Interviewer: The target is a Lar family restriction alleviation protein from Clostridium: MIWIECIKSIASTGKAGKCPYCGNINTDYAHVKVDNENGYLDVWCNECKKMGHISRVRINKEIKNVINLDEVHKVIPKYEITY

The starting binder is a nanobody, numbered sequentially along its chain: DVQLQASGGGSVQAGGSLRLSCVASQNVDDFRYIGWYRQVPGSQRERVALILIGFIYYAGSVEGRFTISRDNAKNSIYLQMNNLKPEDSAVYYCRAADTGDYWGQGTQVTVSS

Predicted starting complex, target first:
């Protein structure tokens, strides 16, 4: 998974890391809550307009920047998903 | 603009089955998610079943009884509802999201004991 180093930065710093394609730090993320315990993670680069998607993420109190599924179209850009 | 049209509702005795259909004006794989909500009068719409990227969600109250599926060639999704109970009676709505948030008109499901 090409986004893994970008995602690891979230745990250590609270922010997404460098884009794996262009190296730019203009990246963001959101955890999306689908139910009380389950969701997914999207991470994206605003320069390249590419994103990574991690399904089946457990949503607990330690998870940062959690939004509801109803907010996805307002918060998460529709960029090209890469793996 | 995205169009969603739900159909397949009706009346059935408890223990019976119904199959709902939702036809979209575009390929269902183009949405971030698409699926079914239901609403009993006086309550908020509740999430029933959704196709998301990489997994399918079911509400606990319907898991094992309802199955969501898709047919990309027909721009459609389906909800197979088995072993229906009176508490499943509601208006069922198809919902999809991409850069916008879209709802169908709903289809009534009535389950009598």
């Amino acid at each position: 998974m090409i986004w893994i180093e970008c995602i690891k930065s979230i745990a250590s710093t609270g922010k997404a890391g460098k884009c794996p394609y262009c190296g730019n730090i203009n990246t963001d993320y959101a955890h999306v809550k689908v139910d009380n315990e389950n969701g997914y993670l999207d991470v994206w680069c605003n320069e390249c307009k590419k994103m990574g998607h991690i399904s089946r993420v457990r949503i607990n109190k330690e998870i940062k920047n959690v939004i509801n599924l109803d907010e996805v179209h307002k918060v998460i850009p529709k960029y090209e998903i890469t793996y | 603009d995205v169009q969603l049209q739900a159909s397949g509702g009706g009346s059935v005795q408890a223990g019976g089955s119904l199959r709902l259909s939702c036809v979209a004006s575009q390929n269902v794989d183009d949405f971030r998610y698409i699926g079914w909500y239901r609403q009993v009068p006086g309550s908020q719409r509740e999430r029933v079943a959704l196709i998301l990227i990489g997994f399918i969600y079911y509400a606990g109250s319907v898991e094992g009884r309802f199955t969501i599926s898709r047919d990309n060639a027909k721009n459609s999704i389906y909800l197979q509802m088995n072993n229906l109970k009176p508490e499943d009676s509601a208006v069922y709505y198809c919902r999809a999201a991409d850069t916008g948030d879209y709802w169908g008109q709903g289809t009534q499901v009535t389950v009598s004991s």

Where do they meet?

Designer: The target offers strands bearing Val34, Asp35, Tyr40 and His53, a helical stretch with Leu69, Asp70, Val72 and His73, and a loop with Ile76, Pro77, Lys78 and Ile81. The binder's CDR2 lies mainly against the strands, while CDR1 and CDR3 meet the helix and loop. All structures and binding changes here are computed, with no measurement to confirm them. Each variant is built on the best design so far, the reference, and compared with it.

Interviewer: What does Leu52Met/Ile53Leu do in CDR2?

Designer: Leu52 rests on the target's Tyr40 and Leu69, while Ile53 touches target His53 and hydrogen-bonds to it through the backbone. The pair is predicted to be very damaging. No reliable binding arrangement emerges, perhaps because this patch is sensitive to side-chain shape, though neither mutation can be blamed individually.

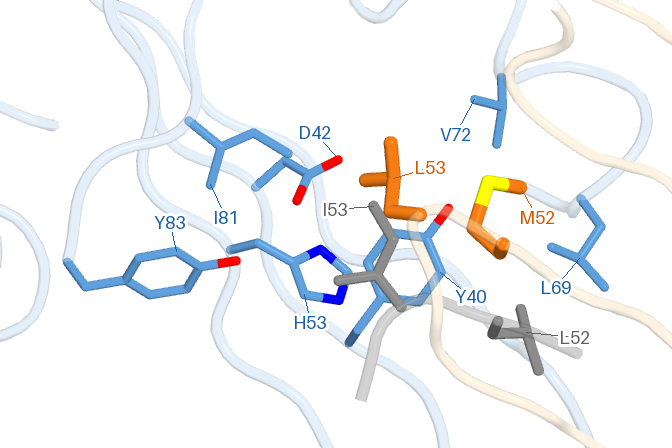
Leu52Met/Ile53Leu near target Tyr40, His53 and Leu69, with old side chains gray, new ones orange and target residues blue. Here and below, any dashes link polar atoms that lie close in one sampled model; only those that persist from model to model count as bonds in the text.

Interviewer: And Gly100Ser, where CDR3 grazes the target's His73?

Designer: The calculation strongly disfavors it and cannot place the binder with confidence. So faint a contact hardly explains that, but glycine may allow a loop conformation that a side chain disturbs.

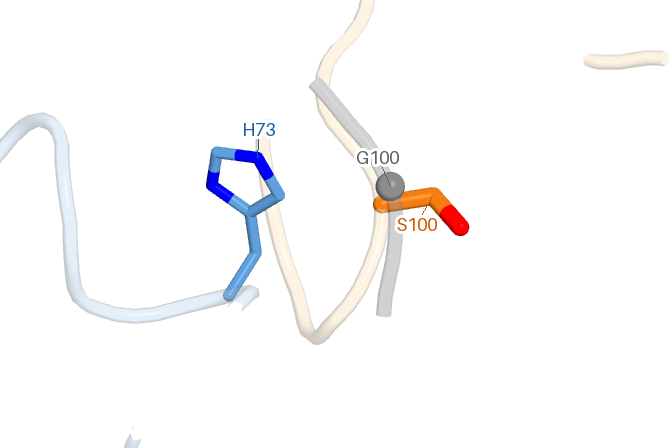
Gly100Ser overlaid on the reference pose, beside target His73.

Interviewer: What about Arg32Pro/Ile53Leu?

Designer: Arg32 in CDR1 lies against the target's Val72, Ile76 and Lys78, and hydrogen-bonds to the backbone of Ile76 and Pro77. Ile53 holds target His53. This variant is expected to hurt badly, and it yields no convincing complex. Proline cannot donate arginine's hydrogen bonds, although Ile53Leu may contribute too.

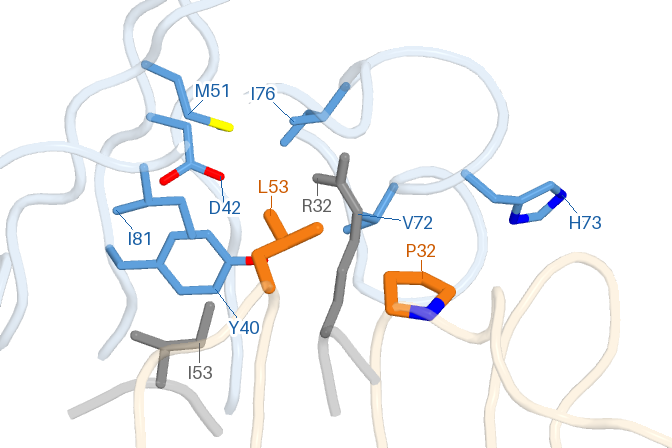
Arg32Pro/Ile53Leu with target Tyr40, Val72, His73 and Ile76.

Interviewer: Tyr33 in CDR1 sits against the target's Leu69. How does Tyr33Leu fare?

Designer: It is predicted to improve binding and becomes the reference. The binder shifts, placing Leu33 against target Asp70 and His73. Binder Arg32 gains packing and a hydrogen bond with that histidine, and binder Asp29 forms a salt bridge to target Lys78. Hydrogen bonds from the binder's Asp30, Arg47 and Ile53 are lost in exchange. The smaller side chain may let CDR1 settle better against the helix.

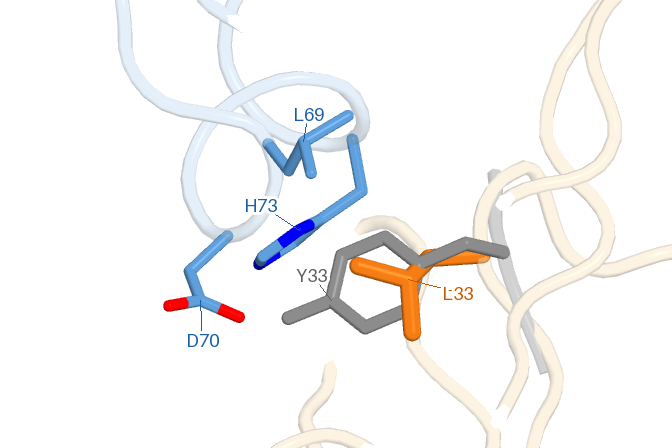
Tyr33Leu with the old binder overlaid on the new pose, near target Leu69, Asp70 and His73.

Interviewer: What happens with Arg32Pro alone?

Designer: Arg32 now hydrogen-bonds to the target backbone at His73 and Ile76, and touches His73, Pro77 and Lys78. Proline is predicted to impair binding severely, leaving no dependable pose. This suggests that arginine's reach and hydrogen bonding matter, though proline could also distort CDR1.

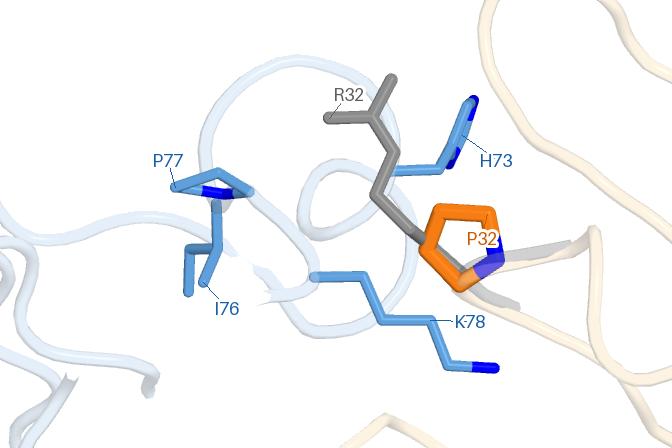
Arg32Pro overlaid on the reference pose, with target His73, Ile76, Pro77 and Lys78.

Interviewer: And Gly54Leu/Arg95Ser?

Designer: The backbone of Gly54 hydrogen-bonds to target His53, and Arg95 makes a salt bridge with target Asp70. The combination is heavily disfavored by the calculation, with no clear placement of the binder. Leucine may crowd the CDR2 turn, and serine gives up the charge pair, but their effects cannot be separated.

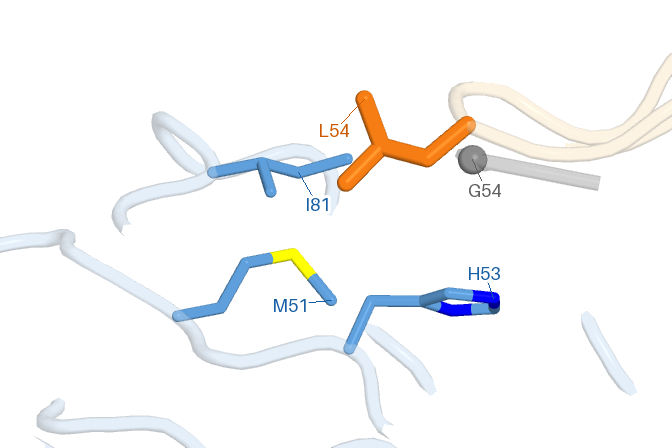
Gly54Leu overlaid on the reference pose, near target Met51, His53 and Ile81.

Interviewer: What about Phe55Trp/Thr99Leu?

Designer: Phe55 contacts the target's Val34, Tyr40 and Leu69, while Thr99 has no lasting partner. This variant is predicted to bind much more tightly, and both mutations enter the reference. In a shifted pose, Trp55 spreads over target Val34, Asn38, Gly39 and Arg56, and Leu99 brushes His73 and Lys78. Binder Asp30 takes over the salt bridge to that lysine from Asp29 and adds a backbone hydrogen bond, while binder Arg32 trades target His73 for the Pro77 backbone. The larger ring plausibly covers the strands better, but neither mutation appears alone, so the credit stays with the pair.

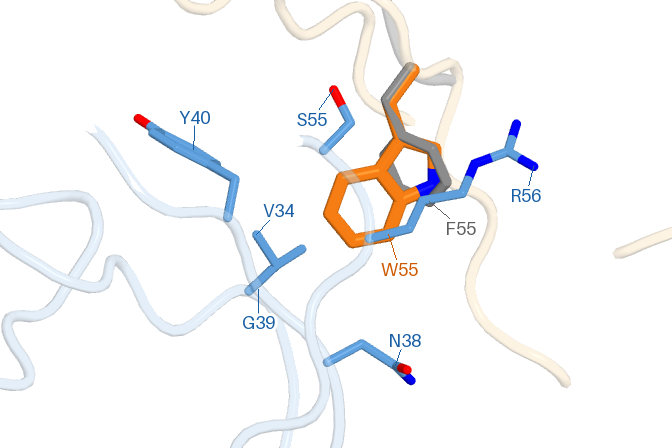
Phe55Trp with the old binder overlaid on the new pose, near target Val34, Asn38, Gly39 and Arg56.

Interviewer: How does Arg32Pro/Asp98Gly compare with that reference?

Designer: Arg32 bonds to the backbone of target Ile76 and Pro77, and Asp98 lies against target Lys78 in a salt bridge. Replacing both is predicted to be highly damaging. No trustworthy complex results, probably because two holds on the same target loop disappear together.

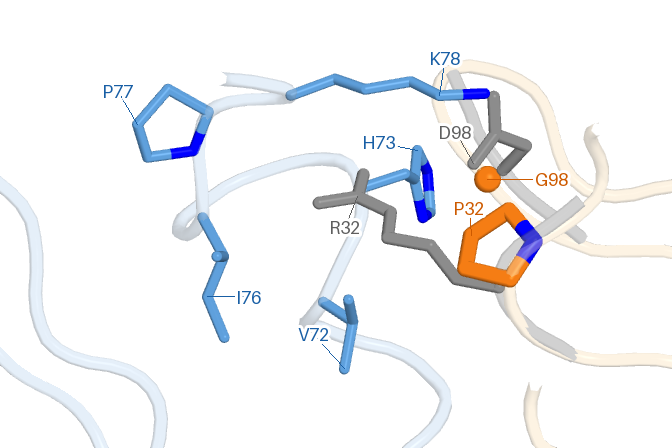
Arg32Pro/Asp98Gly overlaid on the reference pose, near target Ile76, Pro77 and Lys78.

Interviewer: Val28 in CDR1 makes no consistent contact with the target. What does Val28Ile do?

Designer: It is predicted to be tolerated, with essentially no change, so the reference keeps valine. Isoleucine finds no partner either, which likely explains the indifference.

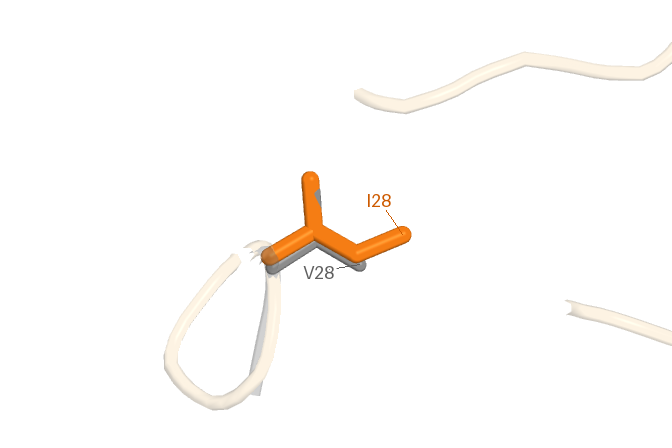
Val28Ile, with no target residue close enough to be drawn.

Interviewer: And Ile53Gln?

Designer: Ile53 now nestles against the target's His53 and Ile81, with backbone hydrogen bonds to His53 and Ser55. Glutamine is expected to hurt greatly, and the binder's position becomes uncertain. Although it has the same backbone groups, a branched, nonpolar side chain may be what seats them against the strand.

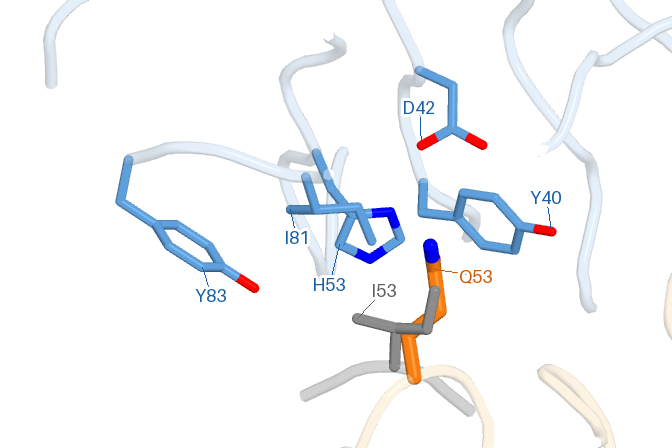
Ile53Gln overlaid on the reference pose, near target Tyr40, His53, Ile81 and Tyr83.

Interviewer: Asp98 pairs with the target's Lys78. What comes of Asp98Glu?

Designer: The variant is predicted to bind far more weakly. Glu98 loses the lysine and only skims target His73. The binder also loses Asp30's salt bridge and Arg32's hydrogen bonds to the target loop. Since the charge is unchanged, the extra methylene group appears to spoil a precise geometry.

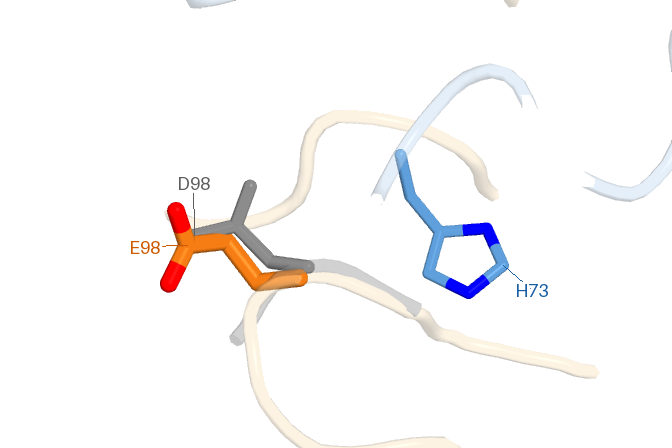
Asp98Glu with the old binder overlaid on the new pose, beside target His73.

Interviewer: What about Ile53Glu/Arg95Lys?

Designer: Ile53 sits on target His53 and Ile81, and Arg95 pairs with target Asp70. The calculation strongly disfavors this variant. The binder moves, Glu53 forms a salt bridge with target Lys78, and binder Asp30 loses its hold on that lysine. Lys95 has no steady partner. The new charge pair seemingly cannot repay the contacts given up.

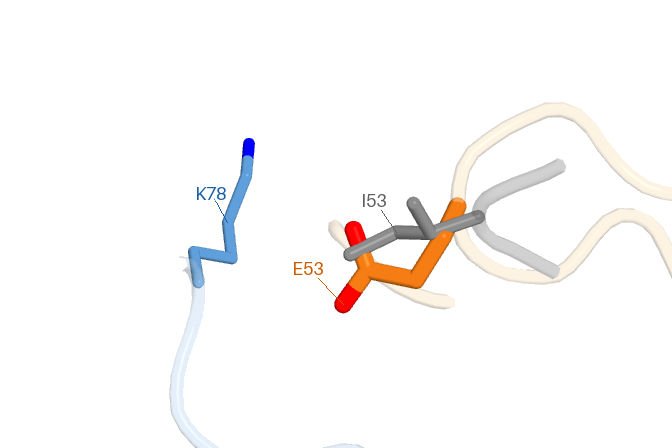
Ile53Glu with the old binder overlaid on the new pose, beside target Lys78.

Interviewer: Arg32 reaches the backbone of target Ile76 and Pro77. How does Arg32Trp fare?

Designer: It is predicted to impair binding sharply, and no well-defined complex forms. Together with the proline result, this suggests the position needs arginine's flexible reach and hydrogen-bond donors, which bulk does not replace.

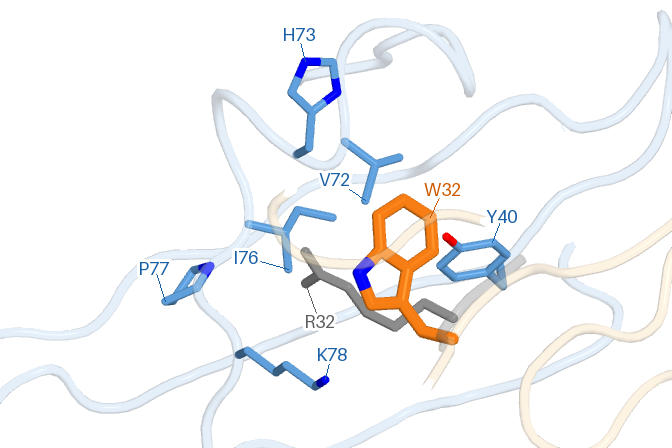
Arg32Trp with target Val72, His73, Ile76, Pro77 and Lys78.

Interviewer: And Ile53Leu/Gly100Thr?

Designer: Ile53 engages the target's His53, Ser55 and Ile81, while Gly100 lightly touches target His73. The pair is expected to hurt severely, and the binder finds no reliable position. That fits a need for glycine at 100. Leucine at 53 is also suspect, but it appears only alongside other mutations.

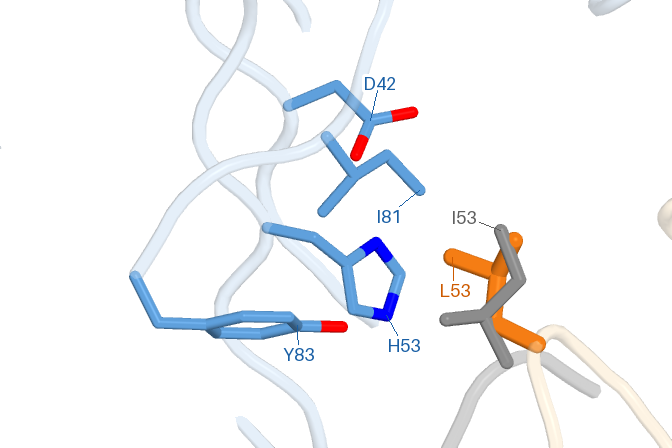
Ile53Leu overlaid on the reference pose, near target Asp42, His53, Ile81 and Tyr83.

Interviewer: What does Leu52Trp/Tyr57Trp do?

Designer: Both original residues rest on target Val34, and Tyr57 also touches and hydrogen-bonds to target Asp35. The change is predicted to be very damaging, with no credible pose. Two more bulky rings near the binder's Trp55 may overcrowd CDR2, and the tyrosine hydroxyl is lost.

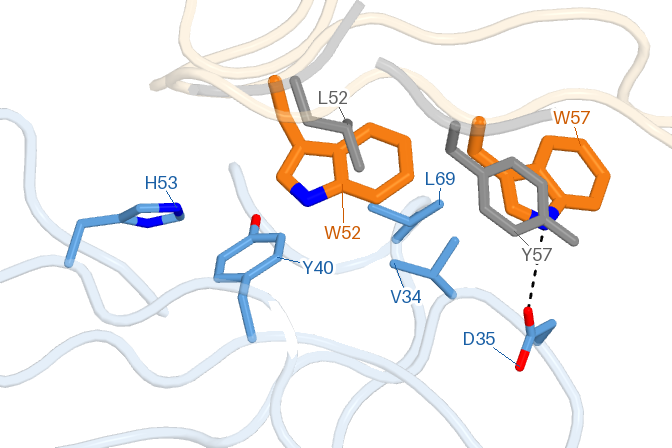
Leu52Trp/Tyr57Trp with target Val34, Asp35 and Tyr40.

Interviewer: How about Leu52Val/Ile53Glu?

Designer: Leu52 covers target Val34, and Ile53 covers target His53 and Ile81. This variant is predicted to bind much more weakly, and its placement is unresolved. Valine may fall short of its partner, while glutamate puts a charge where nonpolar packing seems preferred.

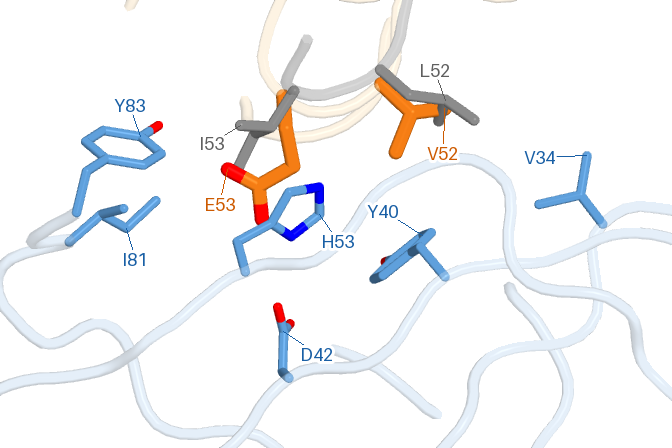
Leu52Val/Ile53Glu overlaid on the reference pose, near target Val34, His53 and Ile81.

Interviewer: And Tyr57Thr/Asp101Glu?

Designer: Tyr57 contacts target Val34 and Asp35, and Asp101 lies near the like charge of target Asp70. The calculation disfavors the pair by a wide margin. Thr57 only grazes the tyrosine's partners, and Glu101 scarcely reaches target His73. Binder Asp30 loses its salt bridge, and binder Arg32 moves from target Ile76 and Pro77 to Lys78, Tyr79 and Ile81. Losing the aromatic ring is a plausible cause, but Asp101Glu may share responsibility.

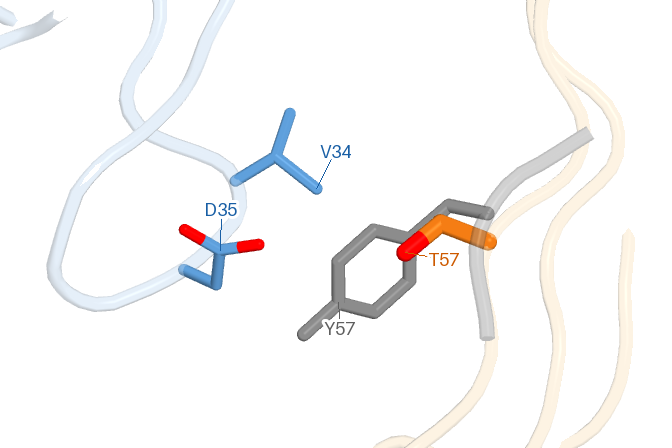
Tyr57Thr beside target Val34 and Asp35.

Interviewer: What about Asp29Ser/Ala97Leu, where neither original residue keeps a steady contact with the target?

Designer: It is predicted to be advantageous, and both mutations are kept. Leu97 lies against the target's Val72 and His73, while Ser29 remains without a partner. Binder Leu99 settles onto target Lys78, though binder Arg32 loses its hydrogen bond to target Pro77. Added nonpolar contact with the helix is the likely benefit, but no variant separates it from Asp29Ser.

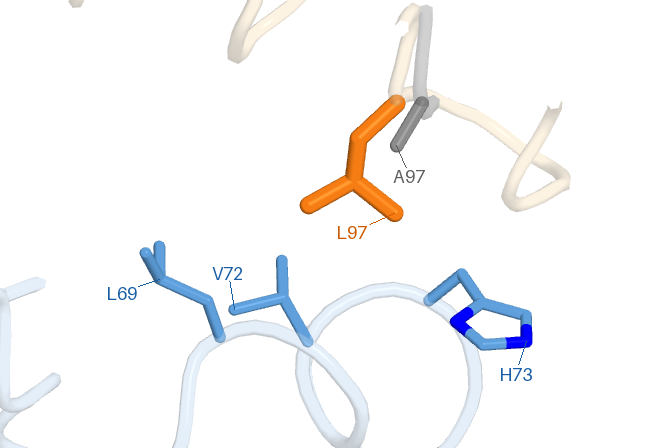
Ala97Leu with target Leu69, Val72 and His73.

Interviewer: Which design is best overall?

Designer: The one carrying Asp29Ser/Tyr33Leu/Phe55Trp/Ala97Leu/Thr99Leu. It is predicted to bind far more tightly than the starting nanobody, and its interface is modelled with confidence. Its sequence is: DVQLQASGGGSVQAGGSLRLSCVASQNVSDFRLIGWYRQVPGSQRERVALILIGWIYYAGSVEGRFTISRDNAKNSIYLQMNNLKPEDSAVYYCRALDLGDYWGQGTQVTVSS

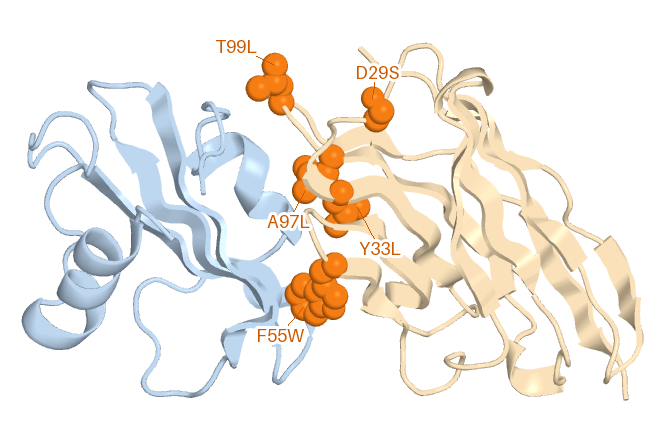
The whole final complex, with the target pale blue, the binder pale orange and side chains that differ from the start as orange spheres.

Interviewer: What does this target want from a binder?

Designer: At the target's loop, the predictions favor precisely placed polar groups. The binder's Asp30 and Asp98 both pair with target Lys78, its Leu99 lies against that lysine, and its Arg32 bonds to the backbone of target Ile76.

Along the strands, they favor nonpolar and aromatic side chains supported by hydrogen bonds. Binder Ile53 sits on target His53 and Ile81 with its backbone bonded to the strand. The binder's Arg47, Leu52, Trp55 and Tyr57 gather around target Val34, with the tryptophan extending to target Arg56 and the tyrosine bonding to target Asp35. At the helix, they favor leucines at binder positions 33 and 97, which end up against target Leu69 and against Val72 and His73, respectively.

The clearest things to avoid in the binder are proline or tryptophan at 32, glutamine at 53, glutamate at 98 and serine at 100. Changes to its Leu52, Gly54, Tyr57, Arg95 and Asp101 appear only in disfavored pairs, so the case for keeping each is less certain. Overall, the predictions favor adjusting nonpolar packing around the binder's Arg32, Ile53 and Asp98 while leaving those anchors intact.